# Design review: an antibody Fv against a fish Protein S100

The most distinctive residue at this site is an arginine on a target helix, a positive charge in a neighborhood dominated by aspartate and glutamate. The starting antibody gripped it mostly with its light chain, while its heavy chain covered much of the acidic surface nearby. The target is Protein S100 from Percomorphaceae, possibly one domain of a longer protein; S100 proteins are small calcium-binding proteins. Structures and binding outcomes alike were computed here, and none was measured in a laboratory.

Target sequence: MESAINALVSGFKAYAGRDGSSDTLSRDEFYRLVSSELPNFIKKADDPAAIDQLMSSLDKNNDGELNFLEFWQLIGQLASKHGRFSQ

Starting design, heavy and light variable domains: VH: QVQLQQSGPELVKPGVSVKISCKASGYTFTSYNSYWVKQRPGQGLEWIGWISPGRGRTKYNEKFKGKATLTADTSSSTASMQLSSLTSEDSAVYFCARYLYLSYAYWGQGTSVTVSS VL: DIVLTQSPASLAVSLGQRATISCRASESLIEGHNIFLNWYQQKPGQPPKLLIYRASSLHSGIPARFSGSGSRTDFTLTINPVEADDVATYYCQQTLSYPETFGSGTKLEIK

Here is the predicted structure of the unmutated complex.
Amino acid sequence: MESAINALVSGFKAYAGRDGSSDTLSRDEFYRLVSSELPNFIKKADDPAAIDQLMSSLDKNNDGELNFLEFWQLIGQLASKHGRFSQ
Amino acid sequence: QVQLQQSGPELVKPGVSVKISCKASGYTFTSYNSYWVKQRPGQGLEWIGWISPGRGRTKYNEKFKGKATLTADTSSSTASMQLSSLTSEDSAVYFCARYLYLSYAYWGQGTSVTVSS
Amino acid sequence: DIVLTQSPASLAVSLGQRATISCRASESLIEGHNIFLNWYQQKPGQPPKLLIYRASSLHSGIPARFSGSGSRTDFTLTINPVEADDVATYYCQQTLSYPETFGSGTKLEIK
Repeated sequence: MESAINALVSGFKAYAGRDGSSDTLSRDEFYRLVSSELPNFIKKADDPAAIDQLMSSLDKNNDGELNFLEFWQLIGQLASKHGRFSQ
Repeated sequence: QVQLQQSGPELVKPGVSVKISCKASGYTFTSYNSYWVKQRPGQGLEWIGWISPGRGRTKYNEKFKGKATLTADTSSSTASMQLSSLTSEDSAVYFCARYLYLSYAYWGQGTSVTVSS
Repeated sequence: DIVLTQSPASLAVSLGQRATISCRASESLIEGHNIFLNWYQQKPGQPPKLLIYRASSLHSGIPARFSGSGSRTDFTLTINPVEADDVATYYCQQTLSYPETFGSGTKLEIK
């Protein structure tokens, strides 16, 4: 389990900071991450409108960026769906 | 409906500054970068930079550092660009745009700036 | 900076025929599963209008007679069949790296 957490942290860091902040994903960085790293887990991962809606649902303070915890909310949703857990 | 409404045309003398505004509606202004593009008559398009109103961050094309200053007023949902020390090379149409992940899906109507000596 | 070279600079096509516009990048525009090449249409006195994103994806509301193809450095916009409403200047754009850059444009006219 620790290696999976490390991989997700490293994945986040690889995309964060392209637009000047290493602690958050901008909308552009988020799109690049999802379309490149999660193409099979997210339907229409290459559709800008679909990813725009997804980002908006995660960006709780509406500042156009996701912190790591908001990103983890997405991972939790994907893991729940992949594992076929209720919710 | 996403709309970007720019300020009217400017006719100015060399050496002064001008401020172009872009009022956004139909979306959460703080959640999207506002982009700026220059188009000289009969020429192509040049990316100037963007501003993130939610975080106050900016990114500039190095070519426009010192020429363009981007600001945003979240209370009025208005992005602005100030062009300083105007010369004839600054005569152009300037557009604001909103990004939709790696493409400019929404554009303002453009603001013509004419610098006449 | 990534340079985009469009050809031809202008082109005249009969109604109902095919128009083909080329965009060549100085570097590959691929990163992962993404292709960072867009196409815009611009009519006089109007802002650019997005036609194609990711080299080949048709933007919402754009007629299917517009299509994009290509990969890496060589990209093509195809209009088939050409209609009178298509008289405009067409630009390609890359958004892979800063500064974002545009091609010099291709003016389409009807014969």

Numbering runs sequentially along each chain as shown, not by an antibody scheme. The arginine is target R32. In the starting model, light E31 formed a salt bridge with it, light F36 packed against it, and light T95 and L96 hydrogen-bonded to it through their backbones. On the heavy side, R55 and R57 paired with target D63 and E65, and the third heavy loop lay over the helices around target D28, Y31 and D52. Each mutant below was built on the running best, the strongest predicted binder up to that point.

## 1. Heavy Y32K + Y99G + Y101F

Three heavy-chain tyrosines changed together. Y32, in the first loop, packed on target R27 and D52 and hydrogen-bonded to D52. Y99, in the third loop, packed on D28. Y101, two positions on, packed on Y31, P48, I51 and D52.

The triple mutant is expected to be a much weaker binder, so the starting design remained the running best. The model did not settle on a reliable placement for it, and new contacts cannot be read. G99 has no side chain to offer the target and K32 has no ring, so lost contact surface may have contributed. The three mutations were not separated.

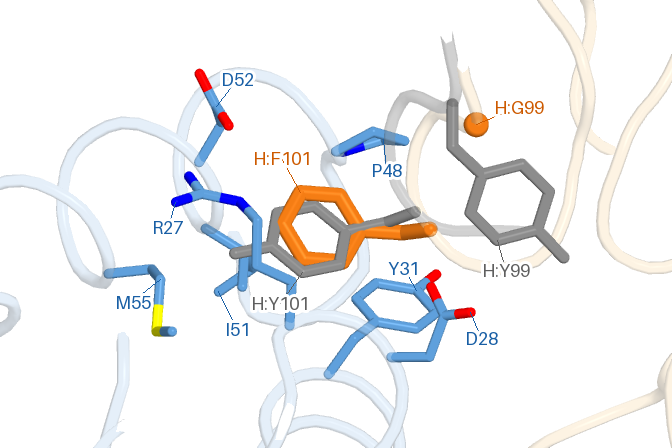
Heavy Y101F and Y99G near target R27, D28, Y31, P48, I51, D52 and M55, with the old side chains in gray, the new ones in orange and the target's residues in blue. Each close-up shows one of several predicted models, with close polar atoms joined by dashes; the discussion ignores those that don't recur across predictions.

## 2. Heavy Y99K

Here Y99 changed alone, from an aromatic side chain to a long, positively charged one. The tyrosine had packed on target D28 without pairing with its charge.

This mutation is predicted to strengthen binding, and K99 was carried forward in the new running best. The lysine formed a salt bridge with D28. Opposite charges are the likely reason, and the gain came despite some losses elsewhere: heavy Y101 no longer packed on D52, and light N34 and R54 lost hydrogen bonds to S35 and Y31. Light Y98 now packed on D19, while light E100 sat near D28, a pairing of like charges.

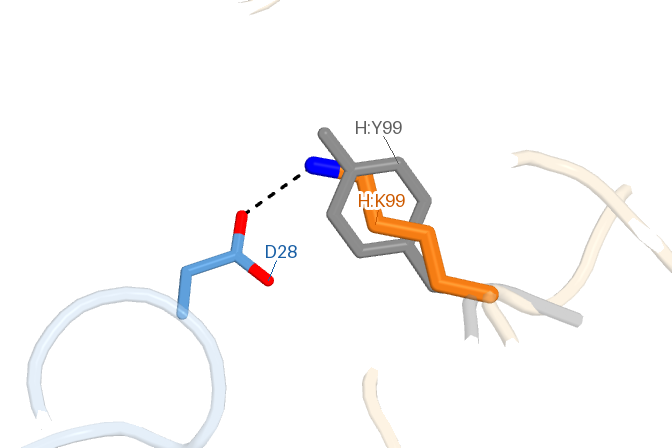
Heavy Y99K beside target D28.

## 3. Heavy S31A

S31 sits in the first heavy loop. Its backbone hydrogen-bonded to target R27, and its side chain hydrogen-bonded to the backbone of N62. Alanine keeps the backbone but removes the hydroxyl.

Predicted binding was about the same, and the running best stayed as it was, with S31. In the mutant, the backbone bond to R27 persisted, and A31 packed on N62 where the side-chain hydrogen bond had been. That small apolar contact may have made up for the lost polar one.

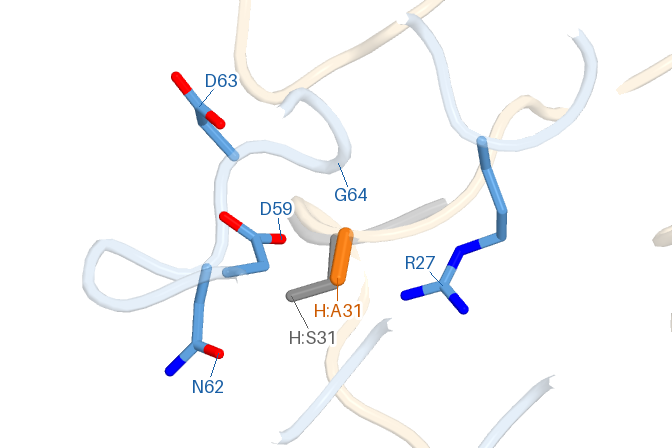
Heavy S31A near target R27, D59, N62, D63 and G64.

## 4. Heavy S31A + light N34L + light S97D

S31A returned with two light-chain mutations. In the running best, S31 still made its bonds to target R27 and N62. Light N34, in the first light loop, packed on S35, and light S97, in the third, had no steady contact with the target.

The combination is expected to be a stronger binder, and all three mutations were carried forward. A31 kept the backbone bond to R27 and packed on N62. L34 packed on both R32 and S35, D97 still had no steady contact, and light R54 gained a hydrogen bond to the backbone of D46. The broader apolar contact of L34 is a plausible source of the gain. Since S31A alone had changed little, the benefit probably involved the light chain, but N34L and S97D were never tested apart.

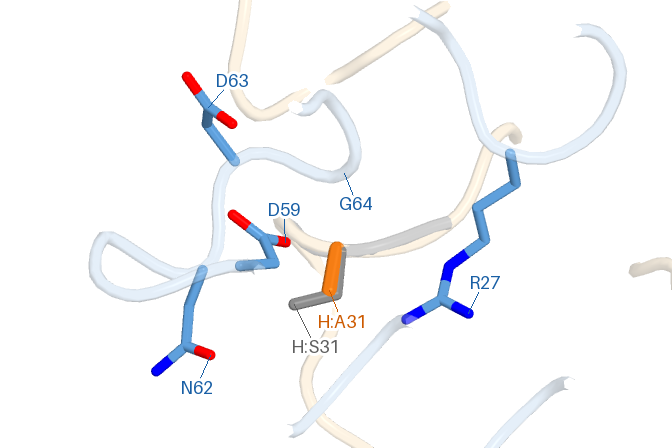
Heavy S31A, in the mutant that also carried light N34L and S97D, near target R27, D59, N62, D63 and G64.

## 5. Light F36S

Light F36, in the first light loop, packed its ring on target R32. Serine replaced it with a small polar side chain.

The prediction showed no clear change in binding, so F36 stayed in the running best. S36 hydrogen-bonded to R32, which may have offset the loss of the ring. Around it the picture was mixed: light E31 lost its salt bridge with R32 and light L96 its backbone bond there, while heavy Y35 gained a hydrogen bond to D28 and heavy L102 packed on R32. Heavy K99 also came close to R32, a pairing of like charges.

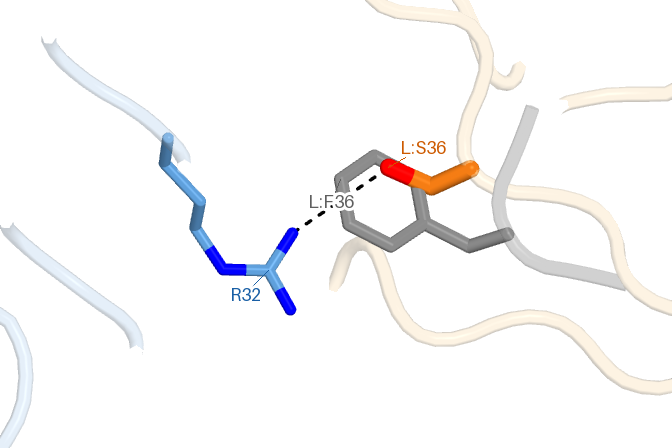
Light F36S beside target R32.

## 6. Heavy S52R

S52 lies in the second heavy loop, at the edge of the acidic patch. It came near target D63 and E65 but made little contact with either. Arginine is far longer and carries a positive charge.

The mutation is predicted to boost binding, and R52 was carried forward. It formed salt bridges with D19 and E65 and packed on G64 and E65, while neighboring heavy R57 also packed on E65. Heavy L102 lost its packing on D28. The likely reason for the gain is a new positive charge within reach of two acids.

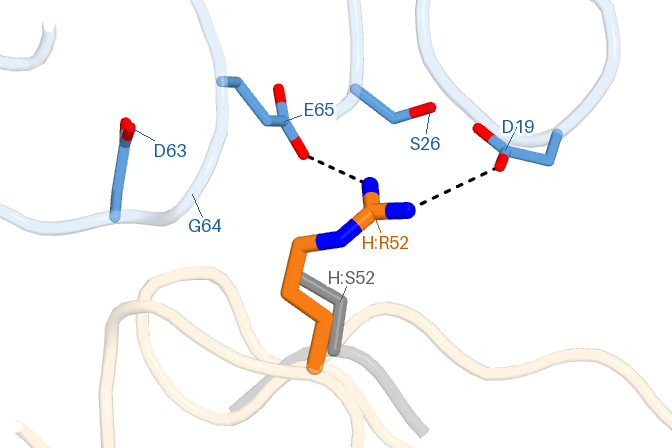
Heavy S52R near target D19, S26, D63, G64 and E65.

## 7. Heavy K99E

This mutation reversed the charge at position 99, where K99 held its salt bridge with target D28.

The mutant is expected to be a weaker binder, and K99 was kept. E99 sat close to D28 with the same charge, so repulsion in place of attraction is the likely cause. Heavy L100 also lost its packing on D52, and light Y98 its hydrogen bond to D19. New contacts did not make up for this: heavy L102 packed on D28, light L34 packed on Y31, and light R54 hydrogen-bonded to Y31.

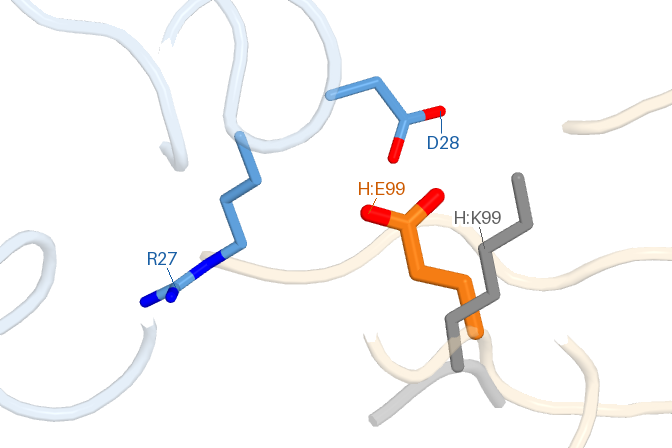
Heavy K99E near target R27 and D28.

## 8. Heavy T30E + Y32W + R55K

Two of these positions are in the first heavy loop and one is in the second. T30 hydrogen-bonded to the backbone of target N62. Y32 packed on R27 and D52 and hydrogen-bonded to both. R55 packed on D63 and formed salt bridges with D63 and E65.

Together, the mutations are predicted to diminish binding greatly, and none was kept. E30 made only slight contact with N62 and D63. W32 still packed on R27 and D52 but lost both hydrogen bonds, and K55 kept D63 while losing E65. An added negative charge near D63 may have hurt, though this mutant alone cannot apportion the loss.

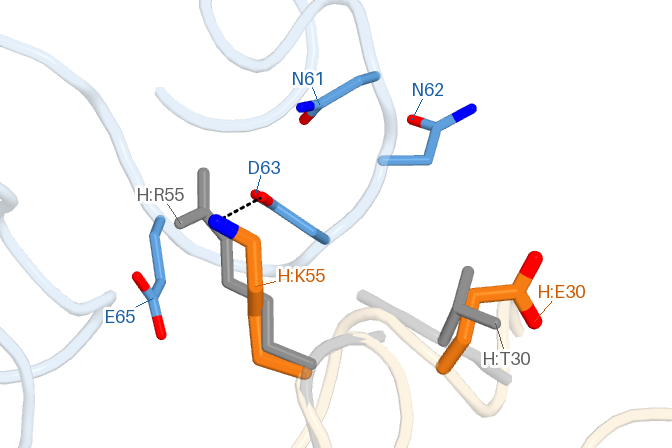
Heavy R55K and T30E near target N61, N62, D63 and E65.

## 9. Heavy R55K

The arginine-to-lysine change at 55 was now made alone. As before, R55 packed on target D63 and paired with both D63 and E65.

Predicted binding held about level, and the running best kept R55. K55 retained the salt bridge with D63 and packed on both acids, though it no longer paired with E65. Keeping the positive charge probably preserved most of what mattered. The large loss in the previous mutant therefore probably depended on T30E, Y32W or their combination.

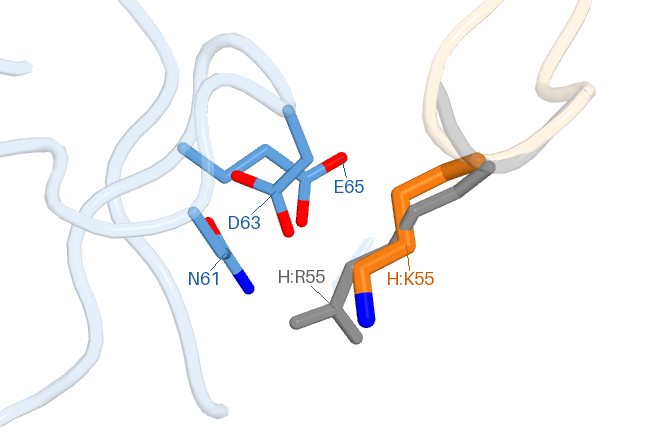
Heavy R55K near target N61, D63 and E65.

## 10. Heavy L102R

Heavy L102, in the third loop, packed on target Y31. This mutation exchanged an apolar side chain for a larger, charged one.

The mutant is expected to be a far weaker binder, and L102 stayed. No dependable placement emerged from the model, so the contacts cannot explain the result directly. An apolar spot may simply have tolerated the added size and charge poorly.

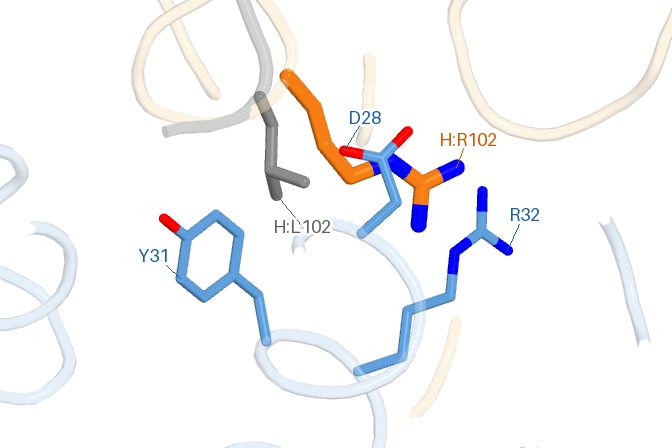
Heavy L102R, laid onto the earlier design's pose, near target D28, Y31 and R32.

## 11. Light R54Q

Light R54, in the second light loop, packed on target D46 and hydrogen-bonded to its backbone. Glutamine is shorter and uncharged.

Binding was predicted to be essentially unchanged, and R54 remained. Q54 had no steady contact with the target, which suggests that the arginine's contacts at this edge contributed little.

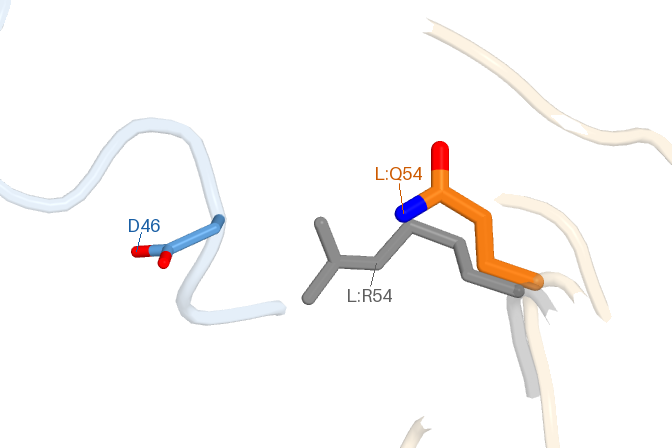
Light R54Q beside target D46.

## 12. Heavy Y35D

Heavy Y35, at the end of the first loop, only grazed target D28. Aspartate replaced its ring with a short, negatively charged side chain.

This mutation is predicted to weaken binding, and Y35 was retained. D35 had no steady contact with the target. Light Y98 lost its hydrogen bond to D19, while heavy Y101 packed on R27 and D52 and heavy L102 on D28. These contacts do not clearly account for the loss; another negative charge in the vicinity of D28 is one possible reason.

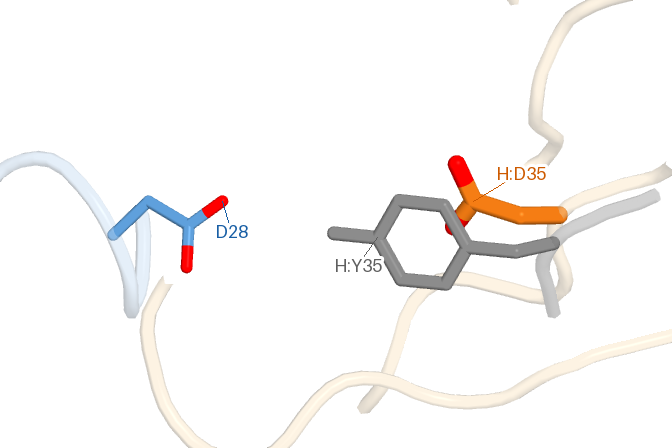
Heavy Y35D beside target D28.

## 13. Heavy R57K + L100Y + Y101F

R57, in the second heavy loop, packed on target G20, S21 and E65 and formed a salt bridge with E65. In the third loop, L100 packed on P48 and D52, and Y101 on Y31, P48 and I51.

The triple mutant is expected to be a weaker binder, and the running best was unchanged. K57 kept its salt bridge but lost its packing. Y100 packed on P48, A49 and D52 and hydrogen-bonded to the backbone of A49, F101 kept the contacts of Y101, and heavy L102 gained packing on D28. The reduced packing of K57 may have contributed, but the contacts leave the result largely unexplained, and no single mutation can be blamed.

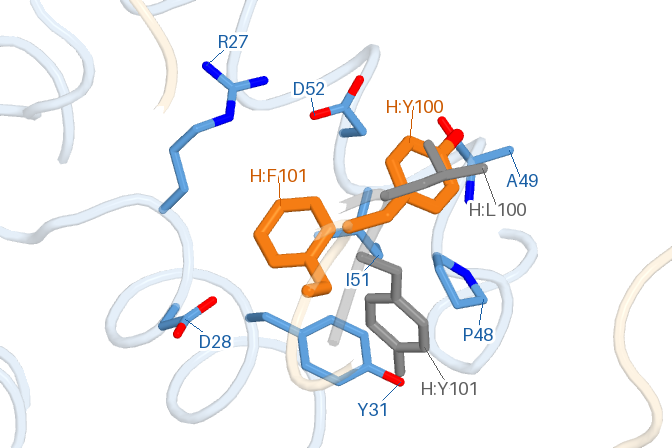
Heavy Y101F and L100Y near target R27, D28, Y31, P48, A49, I51 and D52.

## 14. Light Y53I

Light Y53, a framework residue beside the second light loop, packed on target P48. Isoleucine is apolar too, but has no ring or hydroxyl.

The change made little difference to predicted binding, and Y53 stayed. I53 also packed on P48, so apolar contact probably sufficed here. Elsewhere, light L34 lost its packing on R32 and heavy L102 gained packing on D28.

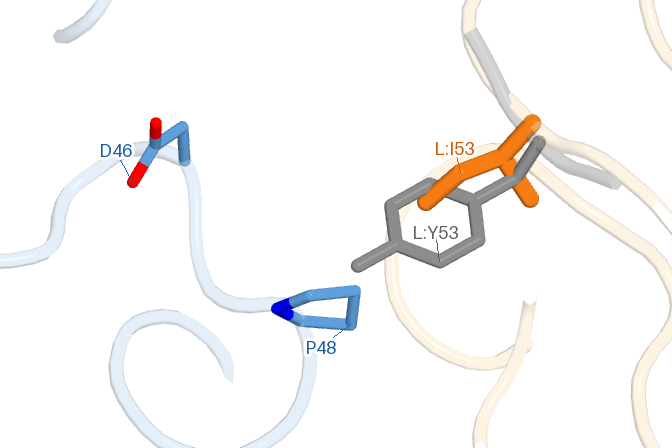
Light Y53I near target D46 and P48.

## 15. Light H33N

Light H33, in the first light loop, hydrogen-bonded to target S35 through its backbone and packed on P39. Asparagine is smaller but still polar.

Predicted binding again stayed about where it was, and H33 was kept. N33 reached the backbone of S35 with a side-chain hydrogen bond, which may have balanced the lost packing on P39. Light Y98 lost its hydrogen bond to D19.

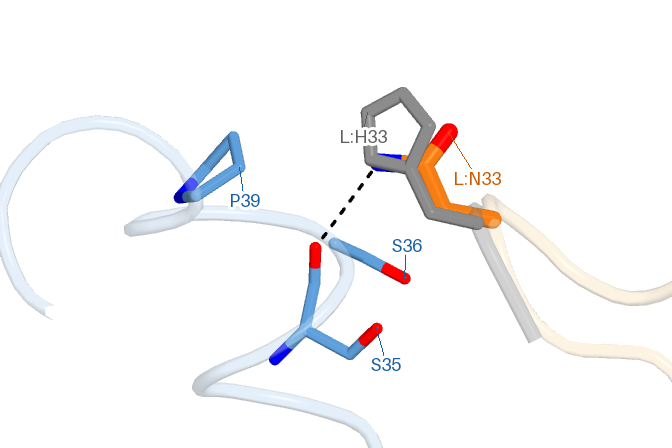
Light H33N near target S35, S36 and P39.

## 16. Heavy T30Y + light E31D + light L34W

Heavy T30 hydrogen-bonded to the backbone of target N62. Light E31 formed salt bridges with R18 and R32, and light L34 packed on R32 and S35.

The combination is predicted to weaken binding severely, and none of it was carried forward. Y30 hydrogen-bonded to N62 and packed on it, but heavy T28 and A31 lost their packing there, and heavy R57 lost S21. D31 made only slight contact with R32, W34 touched S35 only lightly, and heavy L102 packed on D28. The shorter acid at 31 may have cost the salt bridges, but the three effects were not isolated.

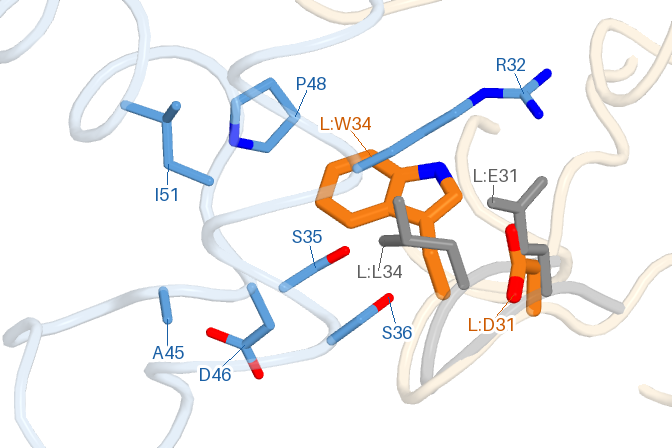
Light L34W and E31D near target R32, S35, S36, A45, D46, P48 and I51.

## The final design

The best design overall was the mutant that introduced heavy S52R. It combined heavy S31A, S52R and Y99K with light N34L and S97D, and is expected to be a much stronger binder than the starting antibody.

Final design, heavy and light variable domains: VH: QVQLQQSGPELVKPGVSVKISCKASGYTFTAYNSYWVKQRPGQGLEWIGWIRPGRGRTKYNEKFKGKATLTADTSSSTASMQLSSLTSEDSAVYFCARKLYLSYAYWGQGTSVTVSS VL: DIVLTQSPASLAVSLGQRATISCRASESLIEGHLIFLNWYQQKPGQPPKLLIYRASSLHSGIPARFSGSGSRTDFTLTINPVEADDVATYYCQQTLDYPETFGSGTKLEIK

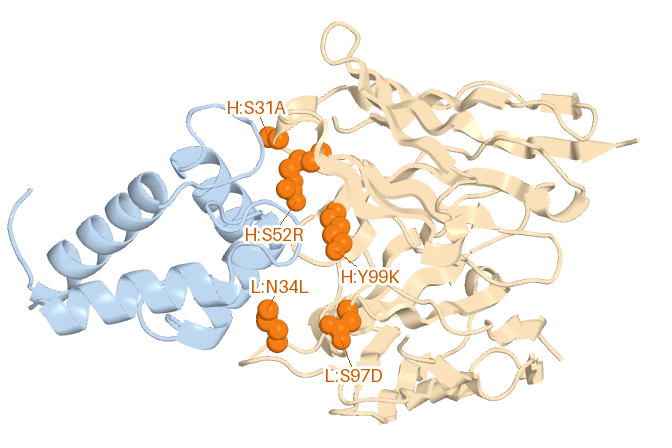
The whole final complex, with the target in pale blue, the binder in pale orange and the side chains that differ from the start as orange spheres.

## What this target wants from a binder

The predictions favor positive charge on the heavy chain facing the target's acids. Lysine at 99 suited D28 better than tyrosine did, and glutamate there was worse. Arginine at 52 reached D19 and E65. Position 55 accepted arginine or lysine opposite D63; R57 paired with E65, but its lysine version was tested only in company.

The third heavy loop also needs apolar and aromatic contact with the helices. L102 is best left apolar, since arginine there was predicted to be very costly. L100 and Y101 are sensible to keep, although their changes were always grouped with others. The same caution applies to Y32, whose ring and hydrogen bonds served R27 and D52, and to T30, a small polar residue at N62.

On the light chain, the predictions favor keeping E31 for R18 and R32 and L34 for R32 and S35, with the doubt that comes from grouped mutations. Positions 33, 36, 53 and 54 tolerated the single changes tried, so they offer room for other needs.

What to avoid most clearly is negative charge near D28, as at heavy 99 and probably 35, and a charged arginine at heavy 102. Bulky or acidic replacements at heavy 30 also deserve suspicion, though neither was tested alone.